Designing a Minibinder for a Brevibacterium DUF3263 Protein

This site on the DUF3263 domain-containing protein from Brevibacterium poses a mixed chemical problem. Leucine, isoleucine, valine and phenylalanine side chains lie among acidic residues, arginines and polar backbone groups, so a binder meets both oily and water-loving surfaces. All structures and binding effects described here come from computation, and none has been measured.

Target sequence: MDDLGRRILKLEHQYPKYGGPKDHQIRERFGVSATTYFQILNTLIDDPEAAWEDPSLVNRLRRLREATI

Starting minibinder, 92 residues: SPSKSREERLAEALRTLDTLSKEELLEVVRNLKKGPLSASRKRVERIARKADRSSAEELKRALRDLARSVAKSSAIGLLMLAAMFADAAARR

Computed backbone of the complex, before any changes:
């Protein structure tokens, strides 16, 4: 998994909850909207290398995706 | 459809890139300087050093080459770069 994927997972560890502080960090670190970031995150957590790198976080994020309305 | 090949994602990104004004291209470069594409850091630094002096067409050419390079090595990197182009275009 490349450095960008690791940096995304790092932000997810640091800011697990949706909200203004996370939106600010997304814009500051990656230069994209929160909506776009979450589309990228959804693609990332389906990548087997992400599951290998951080299985507990990826499994948690997959479960949250499945539970979200 | 929501599923797209890497080649199709690259083509869409390049189409959006071609629509950007110099001001929007400079915004993309500014965001790239934050370091989201670490594997391309030296190329981004070269683009950024010349950005203010570059024409819109020179910036597009450099960012097109960057996008092609990123697409070869990182599916997630390509998605990030495509999103930066789209966000810059949406600020109109």
């Amino acid at each position: 998994m490349d450095d960008l994927g690791r940096r995304i997972l790092k932000l997810e560890h640091q800011y697990p909850k949706y909200g203004g502080p996370k939106d600010h960090q997304i814009r500051e670190r990656f230069g994209v909207s929160a909506t776009t970031y979450f589309q990228i995150l959804n693609t990332l957590i389906d990548d087997p290398e992400a599951a290998w790198e951080d299985p507990s976080l990826v499994n948690r994020l997959r479960r949250l995706r499945e539970a979200t309305i | 459809s929501p599923s797209k090949s890497r080649e199709e994602r690259l083509a869409e990104a390049l189409r959006t890139l071609d629509t950007l004004s110099k001001e929007e291209l400079l915004e993309v470069v500014r965001n790239l300087k934050k370091g989201p594409l670490s594997a391309s850091r030296k190329r981004v630094e070269r683009i950024a050093r010349k950005a203010d002096r570059s024409s819109a067409e020179e910036l597009k050419r450099a960012l097109r080459d960057l996008a092609r390079s990123v697409a070869k090595s990182s599916a997630i990197g390509l998605l990030m770069l495509a999103a930066m182009f789209a966000d810059a275009a949406a600020r109109r």

At the start, the binder reaches the target through helix 2, the loop after it, and helix 5 with its preceding loop. Each trial makes replacements in the baseline, the best design so far, and they are carried forward only where stated. Target residues are always marked as such, and all others belong to the binder.

Q: What follows from G35->D and P36->E in the loop, with L79->G in helix 5?

A: Predicted affinity decreases sharply, and the variant has no reliable placement on the target. In the baseline, the G35 backbone hydrogen-bonds to target R7, P36 rests against target F30, and L79 meets target T43. Glycine and proline have unusual backbone preferences, so replacing both may reshape the loop, while a new glycine may weaken the helix.

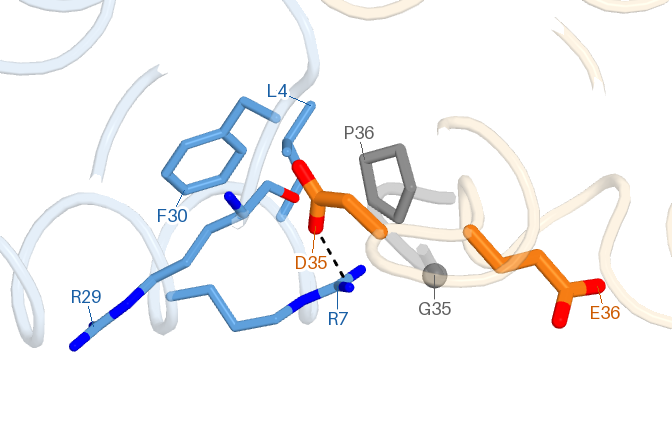
G35->D and P36->E near target L4, R7 and F30, with old side chains gray, new ones orange and target residues blue. Here and below, any dashes link polar atoms that lie close in one sampled model; the text goes by what most predictions agree on, which may be fewer bonds.

Q: How does the design fare with L37->W in the loop and M80->I in helix 5?

A: It is a poorer predicted binder. Tryptophan settles against target L4, which leucine only grazes. However, M80 spans target L4, F30, V32 and I40, whereas the shorter, branched isoleucine reaches only target F30 and I40. P36 and I76 gain contacts, but K34 and G35 lose their hydrogen bonds. Thinner coverage of the hydrophobic patch may contribute to the loss.

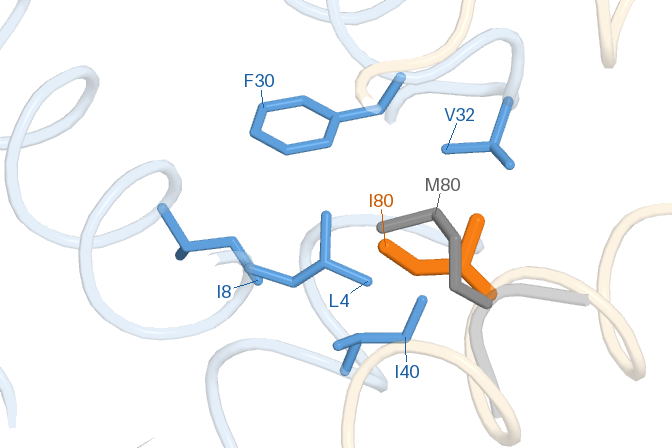
M80->I beside target L4, F30, V32 and I40.

Q: What is the effect of N31->S in helix 2, with I76->Y and G77->D in helix 5?

A: The set is predicted to be strongly deleterious, and no dependable bound arrangement emerges. Beforehand, N31 touches target G31, I76 sits against target L4, T43 and L44, and G77 brushes target L4. A bulky tyrosine may crowd this largely nonpolar surface, and an aspartate there would probably be costly to bury.

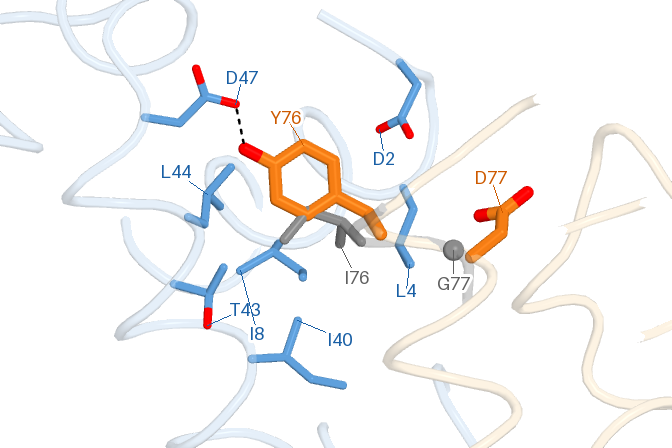
I76->Y and G77->D near target L4, T43 and L44.

Q: What happens with K34->E in helix 2 and the loop replacements S38->M and S74->E?

A: They are predicted to destabilize the complex severely, leaving the binder's position uncertain. Originally K34 lies along target E28 and hydrogen-bonds to the backbone of target R27, while S38 and S74 bond to target D3 and D2, respectively. All three side chains lose their hydrogen-bond donors, and the new glutamates plausibly repel the target's acids.

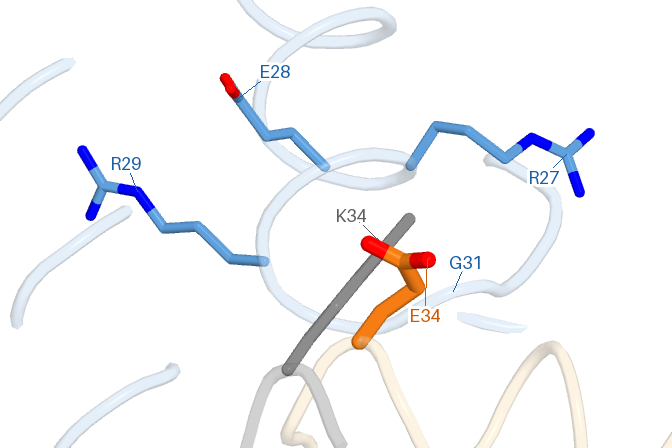
K34->E beside target R27, E28 and R29.

Q: How does G35->D perform alongside A83->Q and D87->I in helix 5?

A: This is a far poorer predicted binder, with no trustworthy model of its interface. In the baseline, A83 fits against target T36, and D87 forms a salt bridge with target R27 and a hydrogen bond to the backbone of target S33. Isoleucine can make neither interaction, and glutamine may be too large. G35->D could also disturb the loop's bond to target R7.

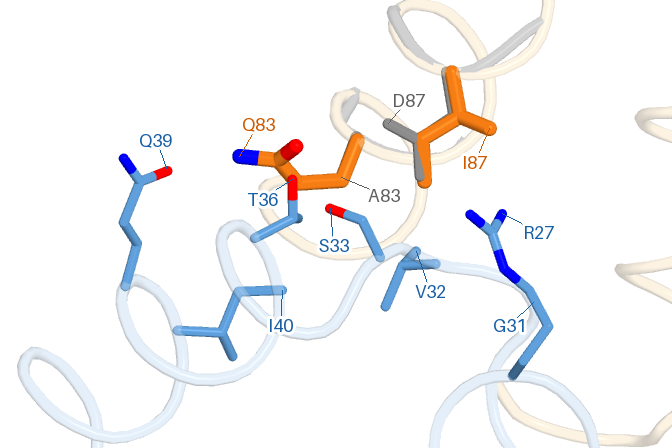
D87->I and A83->Q, laid onto the earlier design's pose, near target R27, S33 and T36.

Q: What do V29->I in helix 2 and S40->H in the loop do?

A: The pair is predicted to be essentially neutral. Neither position keeps up contact with the target before or after, which probably explains why the added bulk matters so little. The baseline stays as it is.

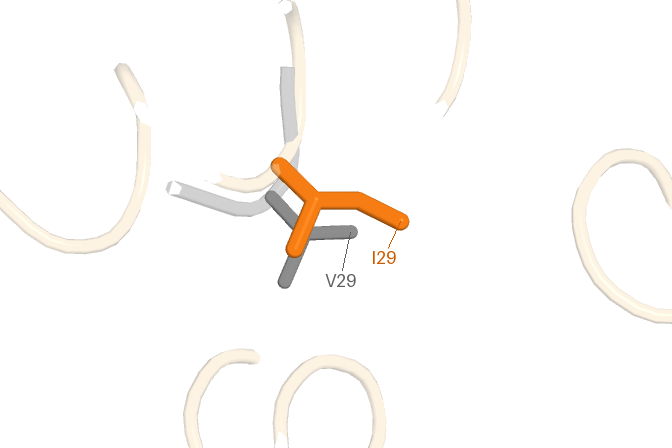
V29->I, with no target residue close enough to be drawn.

Q: What comes of R41->E and K42->R in helix 3, with A83->G in helix 5?

A: Predicted affinity increases greatly, and all three replacements enter the baseline. Positions 41 and 42 have no lasting target contact in either design, and removing the methyl group at 83 leaves only a light touch on target T36. Elsewhere, K34 gains a salt bridge with target E28 and P36 gains contact with target L4 and R7, while K34, G35 and S38 lose hydrogen bonds. Glycine might let helix 5 settle differently, or the charge reversal at 41 might act indirectly, but no single replacement can take the credit.

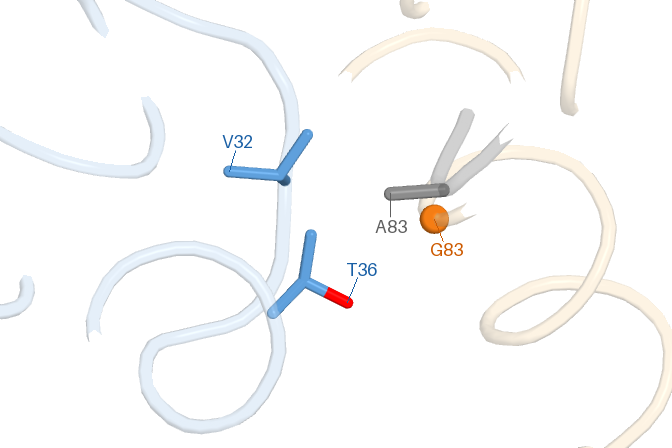
A83->G beside target V32 and T36.

Q: How does the complex respond to V28->I in helix 2 and L37->F in the loop?

A: The pair is predicted to stabilize it, and both are carried forward. Position 28 stays out of the interface, while phenylalanine brushes target L4 where leucine has no persistent contact. Hydrogen bonds form from N31 and K34 to the backbones of target G31 and R27, and from the G35 backbone to target R7. The recently gained K34 salt bridge and P36 contacts disappear. The larger side chains may help seat helix 2 and its loop for hydrogen bonding.

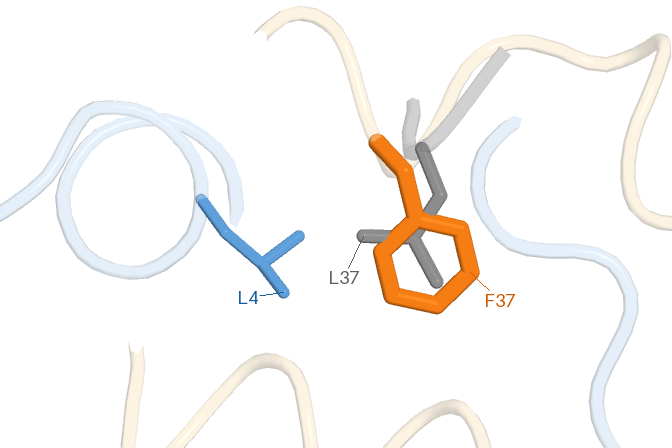
L37->F beside target L4.

Q: What results from N31->H, P36->N and M80->L?

A: Predicted affinity decreases steeply. Histidine still touches target G31 but lacks asparagine's hydrogen bond, and N36 gives up target F30 for glancing contact with target L4 and R7. K34 also loses its bond to target R27. Leucine keeps all of methionine's hydrophobic partners, so the contacts point more toward positions 31 and 36, without clearing M80->L.

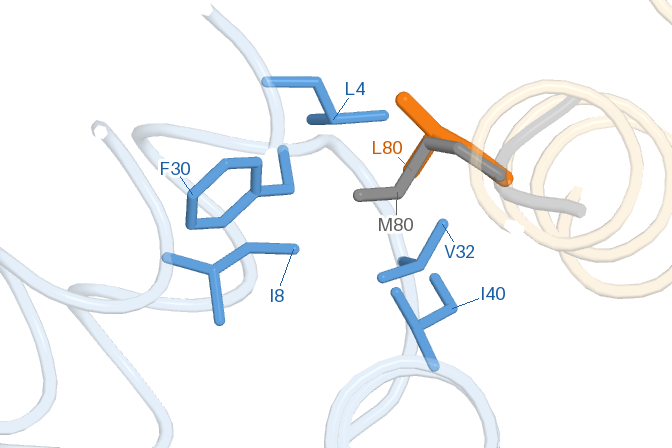
M80->L among target L4, F30, V32 and I40.

Q: How do N31->D and L79->A compare with the baseline?

A: They give a poorer predicted binder. Aspartate resembles asparagine in shape but lacks its amide donor, and the hydrogen bond to the backbone of target G31 is lost. L79, which now lies against target I40 and T43, shrinks to an alanine that reaches only the former. Either loss could account for the result.

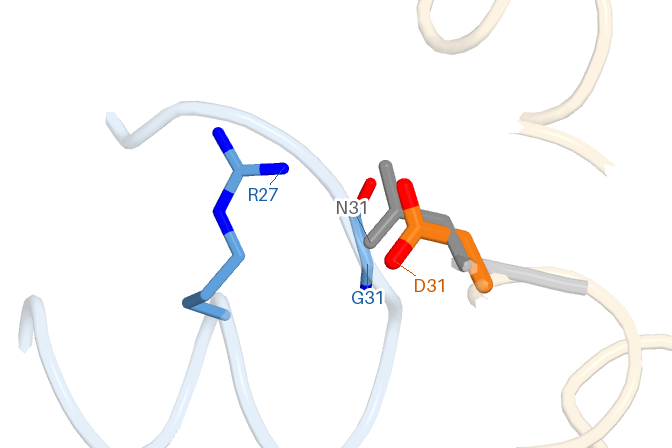
N31->D beside target R27 and G31.

Q: What is the outcome of N31->S, F37->M and G83->R?

A: The combination is predicted to be highly deleterious, and the binder cannot be placed with any certainty. G83 only skims target T36, so a long, charged arginine may not fit there. Serine may be too short to keep the N31 bond to target G31, and methionine replaces the ring near target L4. These remain guesses without a reliable structure.

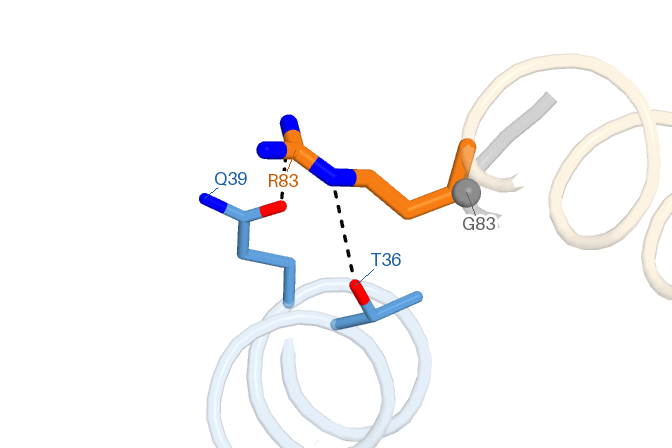
G83->R near target T36 and Q39.

Q: What follows from the polar replacements K34->H, S38->N and D87->N?

A: They are predicted to destabilize the complex greatly. H34 leaves target R27 and E28, bonding through its backbone to target R7 instead, and N38 loses the baseline serine's bond to target D3. D87, which now hydrogen-bonds to target S33 and T36, becomes an amide that bonds to target R27 and the backbone of target G31. N31 loses its own bond there, and M84 parts from target V32. The new contacts apparently do not make up for the old ones.

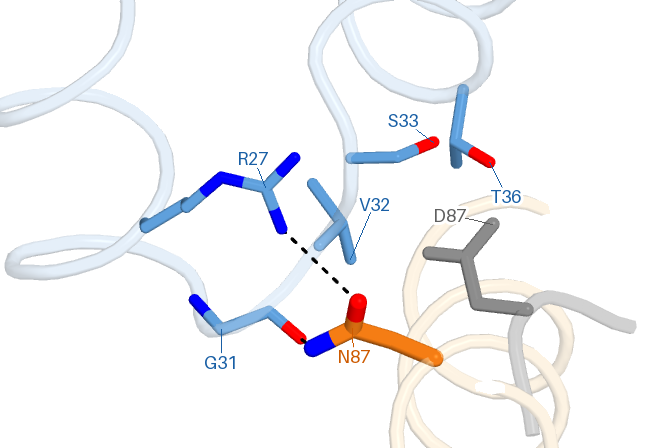
D87->N near target R27, G31, S33 and T36.

Q: What happens when helix 2 receives N31->E and K34->S?

A: The design is a much poorer predicted binder. E31 forms a salt bridge with target R27 in place of the bond to target G31. The short S34 only grazes target E28 and R29, losing lysine's bond to the target backbone. The P36 backbone gains a bond to target R7, but S38 releases target D3. A new salt bridge seems insufficient to offset these losses.

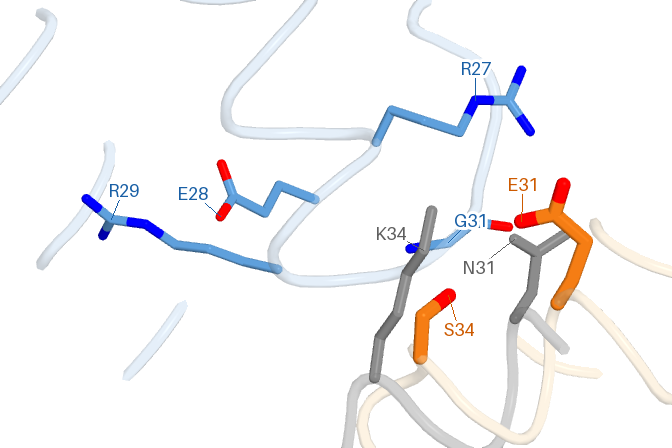
K34->S and N31->E near target R27, E28, R29 and G31.

Q: How do the loop replacements P36->L and F37->L fare?

A: Predicted affinity decreases. L36 makes a backbone hydrogen bond to target R7 but lacks proline's contact with target F30, while L37 sits more fully against target L4. K34 loses its bond to target R27, and D87 fits less closely against target S33. Proline's rigid ring may help hold the loop in a useful shape.

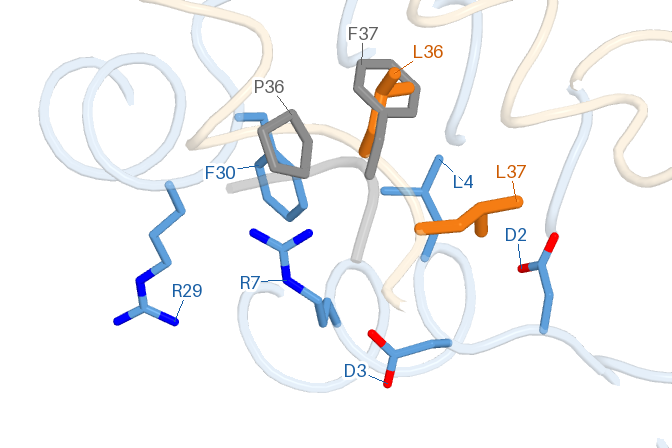
P36->L and F37->L near target L4, R7 and F30.

Q: What is the effect of S38->R in the loop and D87->M in helix 5?

A: The pair is predicted to be strongly deleterious. Arginine touches target D3 without serine's hydrogen bond and brings its positive charge close to target R7, a likely repulsion. Methionine leans on target V32 but does not replace the aspartate's bonds to target S33 and T36. The N31 bond to target G31 also goes.

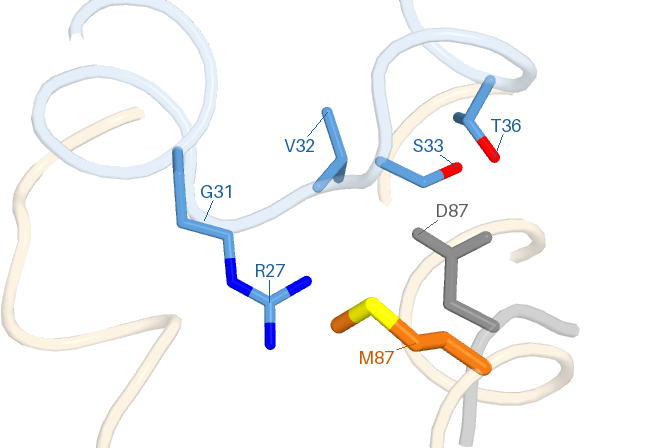
D87->M near target V32, S33 and T36.

Q: What do N31->Q in helix 2 and I76->V and L79->I in helix 5 do?

A: Predicted affinity decreases greatly, although each replacement is conservative. The longer glutamine loses the hydrogen bond and scarcely meets target G31. V76 retains target L4, I40 and L44, and I79 adds target Q39 to target I40 and T43. P36 gains a backbone bond to target R7, but K34, M80 and D87 lose close contact with target E28, V32 and S33, respectively. Small changes in shape may thus loosen the fit across the interface.

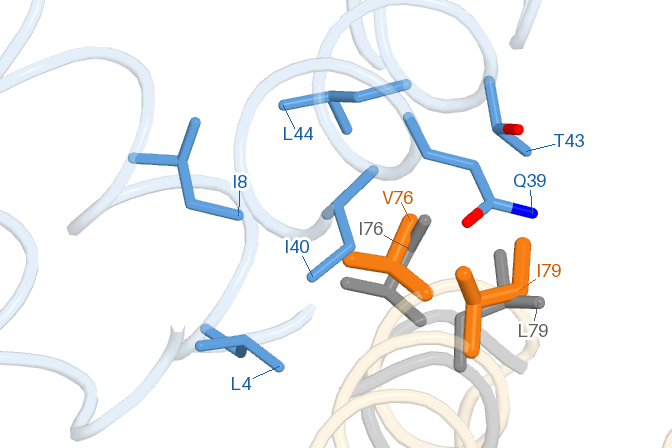
I76->V and L79->I near target L4, Q39, I40, T43 and L44.

Q: What comes of K34->D with L79->V?

A: These are predicted to destabilize the complex substantially. Aspartate loses lysine's hold on target R27 and E28, perhaps because it is short, lacks a side-chain donor and shares the glutamate's charge. Valine keeps target I40 but trades target T43 for target Q39. I76 picks up target T43, while G35 loses its bond to target R7.

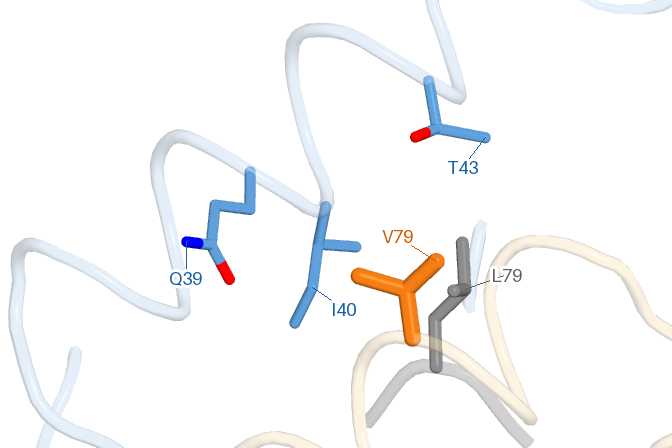
L79->V beside target Q39, I40 and T43.

The best design overall carries V28->I, L37->F, R41->E, K42->R and A83->G. It is a far better predicted binder than the start, and its interface is modelled with confidence.

Final sequence: SPSKSREERLAEALRTLDTLSKEELLEIVRNLKKGPFSASERRVERIARKADRSSAEELKRALRDLARSVAKSSAIGLLMLAGMFADAAARR

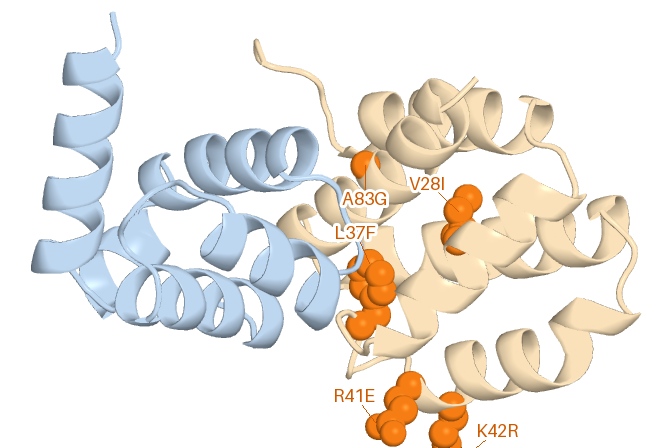
The whole final complex, with the target pale blue, the binder pale orange and side chains that differ from the start as orange spheres.

The predictions favor a hydrophobic face on helix 5, where I76, L79, M80 and M84 together cover target L4, F30, V32, I40, T43 and L44. Around it they favor polar side chains of particular reach: an amide at 31 and a lysine at 34 for the backbones of target G31 and R27, serines at 38 and 74 for target D3 and D2, and an aspartate at 87 for target S33 and T36. In the loop, G35 offers its backbone to target R7 and P36 meets target F30.

The predicted gains come from replacements at the edge of the interface or away from it, including glycine at 83 and phenylalanine at 37. Because replacements are always tested in groups, preferences at single positions are inferences. With that caution, the predictions favor keeping the central hydrophobic side chains at their present size and branching, and avoiding acids at 31 and 34 through 36, bulk at 83, positive charge beside target R7, and loss of the carboxylate at 87.